Researcher: The target is a bacterial anti-sigma factor antagonist: MKFTVDHDDNVVIFTLKEQRLDSSTAPEIKAELLIVCQPTISALVVDLSRVDYADSSCLSALLLAYRQLRDHNIPIALVGVRETIRNLFRISQMEWLFGFYPTVKAAMQELQAQSSS

The starting nanobody, numbered sequentially along its chain, is: QVQLVESGGGVVQTGDSLMLSCTVSGHISNIDSMGWFRQTPRKQREFVAAIVVPVDHPIYGNSVKGRFTVSRDNAKNMVYLRMNSLKPEDTAVYFCAVLSGGYGVGLFENEYSYWGQGTQVTVSS

Modeller: All structures and binding changes here are computed, with no measurement to confirm them.

Researcher: What does V55I do in the nanobody's CDR2?

Modeller: Predicted binding is improved, making this candidate the incumbent. Valine lies against target L63, Y66, M94 and L97; isoleucine keeps L63 and Y66 but trades the others for R67 and R70. Its extra carbon may help it reach the nonpolar stems of those arginines. Binder H57 also gains a hydrogen bond to the backbone of target Q93, while binder G104 loses one to target S60.

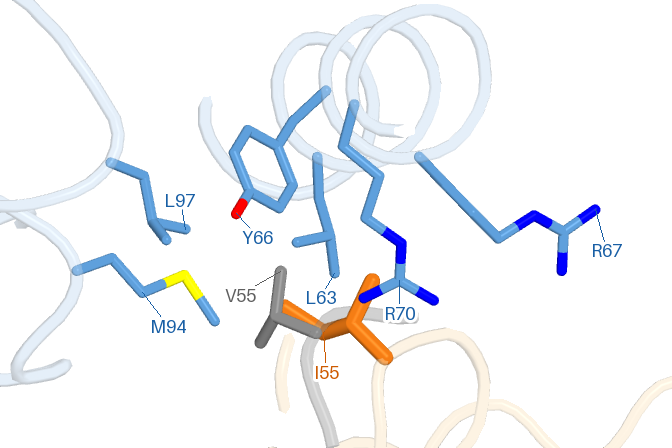
V55I is shown with the old side chain gray, the new one orange, and target L63, Y66, R67, R70, M94 and L97 blue. Each close-up shows one of several predicted models, with close polar atoms joined by dashes; some don't hold up in repeat predictions, and the text doesn't count them.

Researcher: And P58G, further along that loop?

Modeller: Predicted affinity is lower, so proline stays. Either residue only grazes target Q93, but contacts shift elsewhere: binder I55 exchanges target R67 for M94, and binder L107 loses target I91. Proline may matter for holding the loop's shape, which flexible glycine would relax.

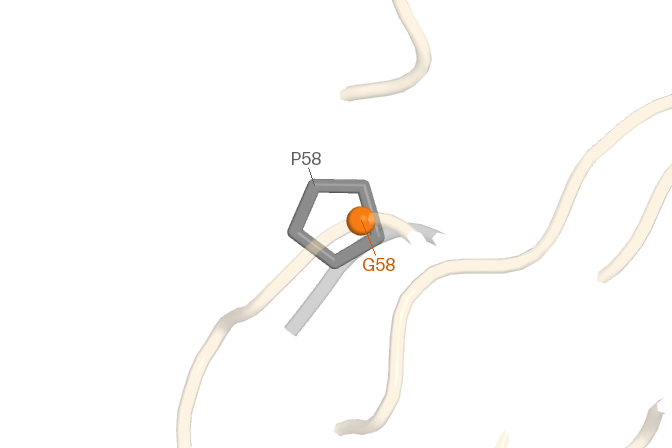
P58G is shown with no target residue near enough to draw.

Researcher: How does G104T fare in CDR3?

Modeller: It sharply reduces predicted binding and is dropped. The glycine brushes target S56 and S60, and the threonine candidate has no reliable docked arrangement. There may be little room for a side chain here, or the loop may need a bend that glycine makes easily.

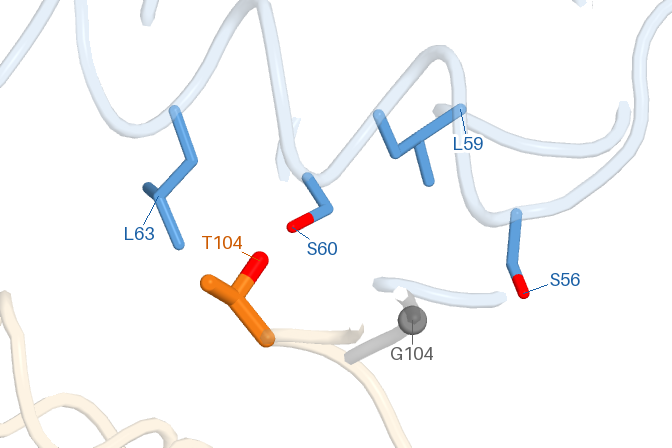
G104T is overlaid on the earlier pose beside target S56, L59, S60 and L63.

Researcher: What about I59A+Y103S+G104L?

Modeller: Predicted affinity is far lower, and the incumbent stands. Binder I59 normally meets target S92, and binder Y103 rests against target P27 and S57. Shrinking both while enlarging G104 could remove useful surface and crowd the loop, but the pose is uncertain and no single substitution can be blamed.

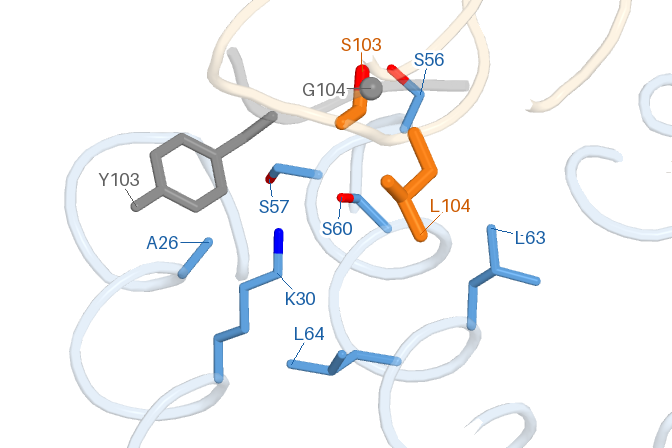
Y103S and G104L are overlaid on the earlier pose near target A26, K30, S56, S57 and S60.

Researcher: What happens with V105L?

Modeller: Predicted binding is reduced, so valine remains. It nestles against target L59 and M94, whereas the leucine candidate cannot be placed with confidence. Both residues are hydrophobic, suggesting that shape matters: leucine branches further from the backbone.

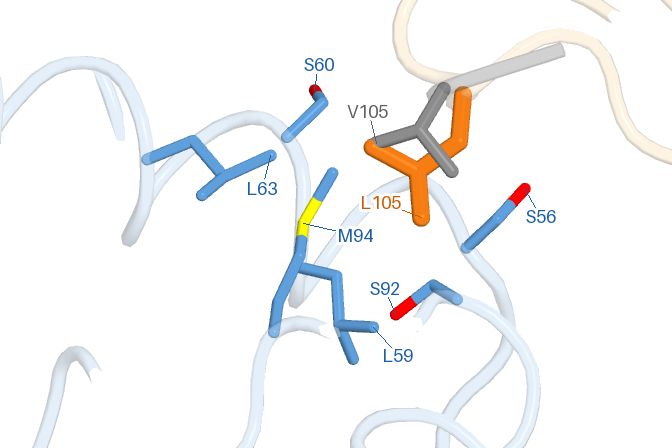
V105L is shown among target S56, L59, S60, L63, S92 and M94.

Researcher: And F108R, also in CDR3?

Modeller: This candidate has lower predicted affinity and is set aside. Phenylalanine makes only glancing contact with target S56 and I91, and arginine yields no dependable pose. A charge may be poorly suited beside nonpolar I91, or the ring may support the binder's own loop.

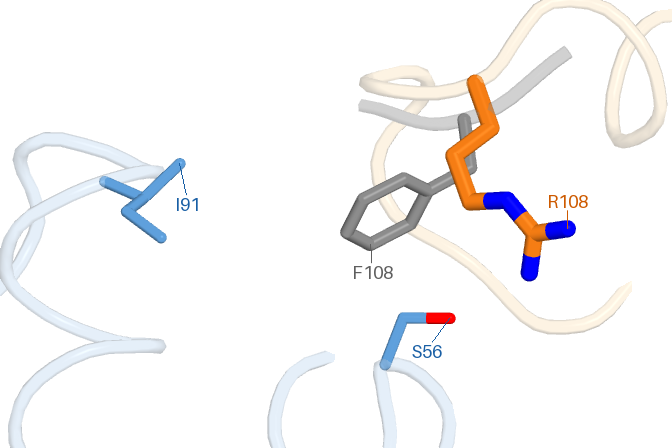
F108R is shown near target S56 and I91.

Researcher: How about F108W at the same position?

Modeller: Predicted binding is essentially unchanged, and the incumbent keeps phenylalanine. The larger ring makes fuller contact with target I91, while binder I55 loses target L63. The position seems to tolerate another aromatic without rewarding its size.

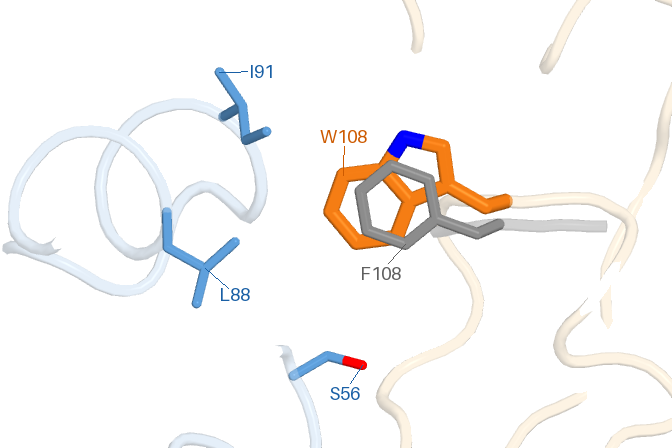
F108W is shown beside target S56, L88 and I91.

Researcher: What does V105P give?

Modeller: A large drop in predicted affinity, so it is not kept. With no trustworthy pose, valine's contacts with target L59 and M94 cannot be traced to proline. Its ring restricts the backbone and removes the amide hydrogen, either of which could disturb CDR3.

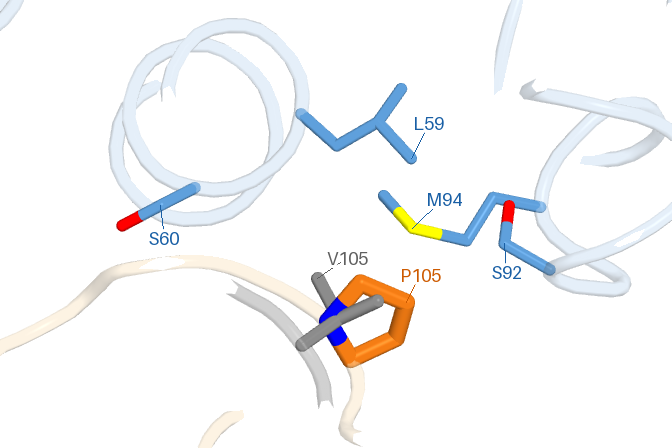
V105P is shown with target L59, S60, S92 and M94.

Researcher: How does P54I+F108Y+S113N compare?

Modeller: Predicted binding improves, and all three substitutions enter the incumbent. Binder P54 touched target R67; isoleucine retains that contact, adds target L64 and forms a backbone hydrogen bond to R67. Binder Y108 only skims target L88 and I91, position 113 has no lasting contact before or after, and binder I55 loses target R70. Hydrophobic contact from I54 is a plausible contributor, but its effect is not isolated.

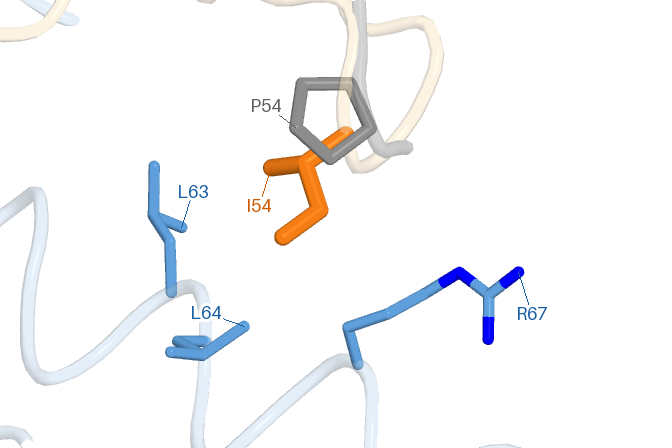
P54I is shown next to target L63, L64 and R67.

Researcher: What is the effect of V52D in CDR2?

Modeller: Predicted affinity is lower, so valine is retained. Aspartate forms a salt bridge with target R67 but gives up valine's contact with target M94. Binder H57 loses its hydrogen bond to the backbone of target S92 and its contact with Q93, and binder I59 leaves S92. The charge pair apparently does not make up for these losses.

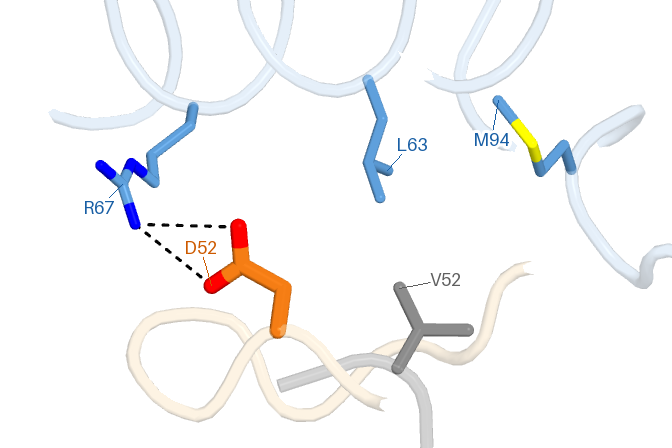
V52D is shown with target L63, R67 and M94.

Researcher: And V52I+I54L+I55V together?

Modeller: They reduce predicted binding, leaving the incumbent in place. Binder I52 keeps target M94, binder L54 keeps target L64 and R67, and binder V55 keeps target Y66, with each also reaching target L63. However, position 54 loses its backbone hydrogen bond, position 55 loses R67, and binder H57 again loses its links to target S92 and Q93. Extra hydrophobic contact evidently need not mean a better fit.

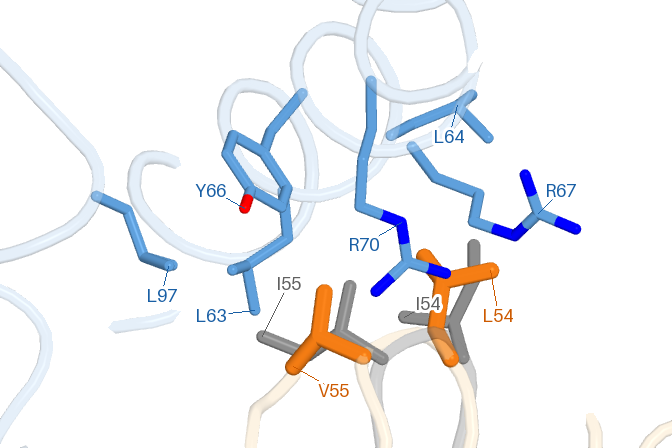
I54L and I55V are shown against target L63, L64, Y66, R67, R70 and L97.

Researcher: What comes of I59L+V105Q+Y108H?

Modeller: Predicted binding is greatly reduced, and none is adopted. In the incumbent, binder I59 meets target S92, binder V105 meets target L59 and M94, and binder Y108 grazes target L88 and I91. The candidate's placement is unresolved. Polar glutamine beside that nonpolar patch is a possible cause, though the other substitutions could contribute.

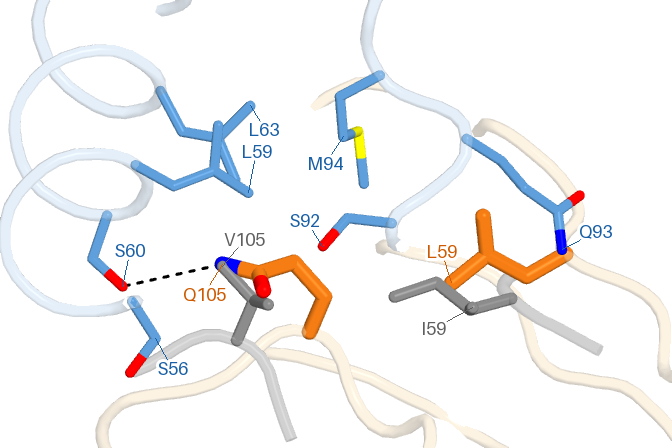
V105Q and I59L are shown near target L59, S60, S92, Q93 and M94.

Researcher: What does V52I do alone?

Modeller: It lowers predicted affinity, so V52 stays. Isoleucine touches target M94 just as valine does, but binder H57 loses its hydrogen bond to target S92 and its contact with Q93, while binder I59 slides from S92 to Q93. Aspartate disturbed H57 in the same way, so valine's size and shape may help position the loop.

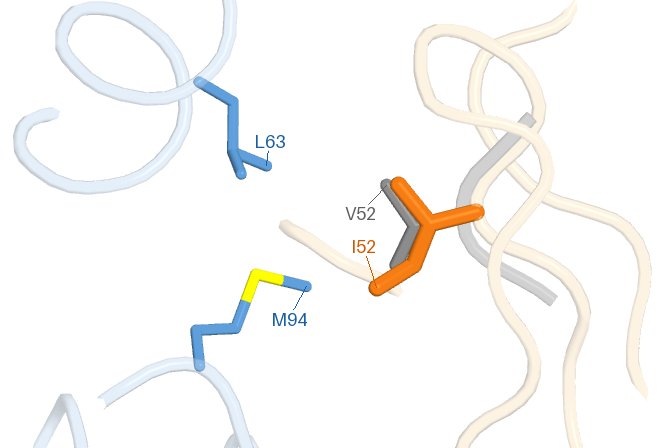
V52I is shown beside target L63 and M94.

Researcher: How does I59F in CDR2 fare?

Modeller: Predicted affinity is much higher, and this becomes the incumbent. Isoleucine reached target S92, whereas phenylalanine spans S92 and Q93, probably because its flat ring covers more of that surface. CDR3 adjusts too: binder V105 gains a backbone hydrogen bond to target S56 and contact with S60, and binder L107 reaches S56. Binder H57 loses contact with target Q93, and binder Y103 with target S57. Part of the benefit may come from reseating both loops.

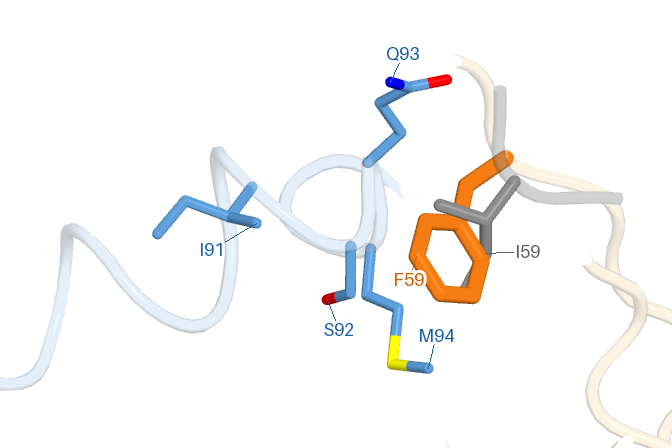
I59F is shown with target I91, S92, Q93 and M94.

Researcher: What about I54L+I55V+V105I?

Modeller: Predicted binding stays about level, so the incumbent holds. Binder position 54 swaps target L64 for L63 while keeping R67, and position 55 loses target R67 and R70. Binder I105 preserves valine's backbone hydrogen bond to target S56 and contacts with L59 and S60, adding M94. Gains and losses may cancel. Isoleucine branches near the backbone like valine, which could explain why it is tolerated in this combination.

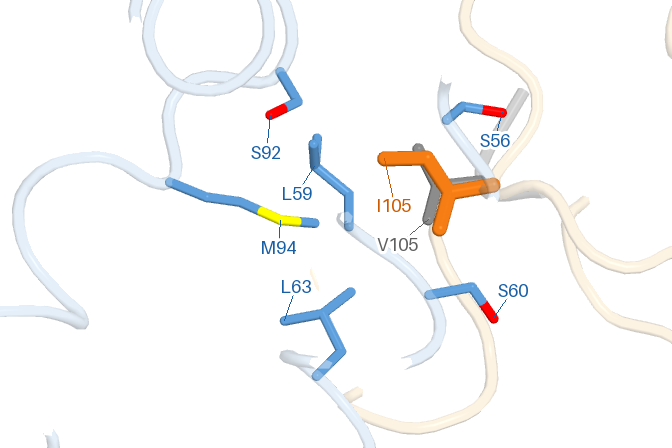
V105I is shown among target S56, L59, S60, L63, S92 and M94.

Researcher: Which design is best overall?

Modeller: The one carrying P54I+V55I+I59F+F108Y+S113N, with a confidently modelled interface and much higher predicted affinity than the start: QVQLVESGGGVVQTGDSLMLSCTVSGHISNIDSMGWFRQTPRKQREFVAAIVVIIDHPFYGNSVKGRFTVSRDNAKNMVYLRMNSLKPEDTAVYFCAVLSGGYGVGLYENEYNYWGQGTQVTVSS

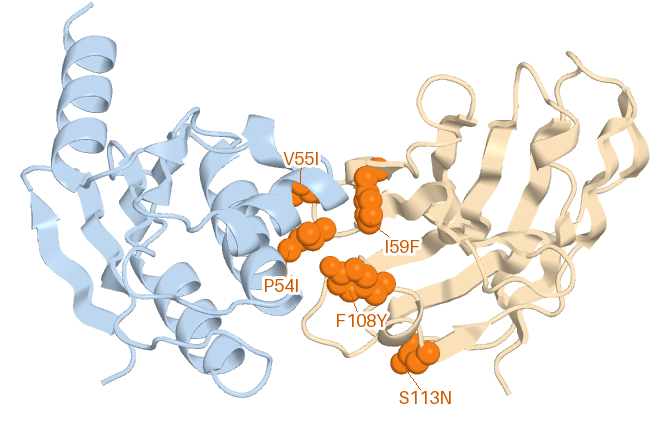
The final complex shows the target in pale blue and the binder in pale orange, with side chains differing from the start as orange spheres.

Researcher: What does this target want from a binder?

Modeller: In CDR2, the predictions favor valine at 52 against target M94, branched hydrophobic residues at 54 and 55 along the target helix spanning L63 to R70, proline at 58, and an aromatic ring at 59 over target S92 and Q93. Binder H57 hydrogen-bonds to the backbone of those two residues, and the backbone of framework Y60 bonds to Q93.

In CDR3, they favor glycine at 104, valine or possibly isoleucine at 105 against target L59 and S60, and an aromatic at 108. Binder Y103 covers target P27 and K30, L107 lies against target S56, L59, L88 and S92, and E111 hydrogen-bonds to target S56, though none of those three is varied alone.

The predictions argue against aspartate or isoleucine at binder position 52, glycine at 58, added bulk at 104, leucine or proline at 105, and arginine at 108. Overall, they favor closely fitted nonpolar side chains that preserve the neighbouring hydrogen bonds.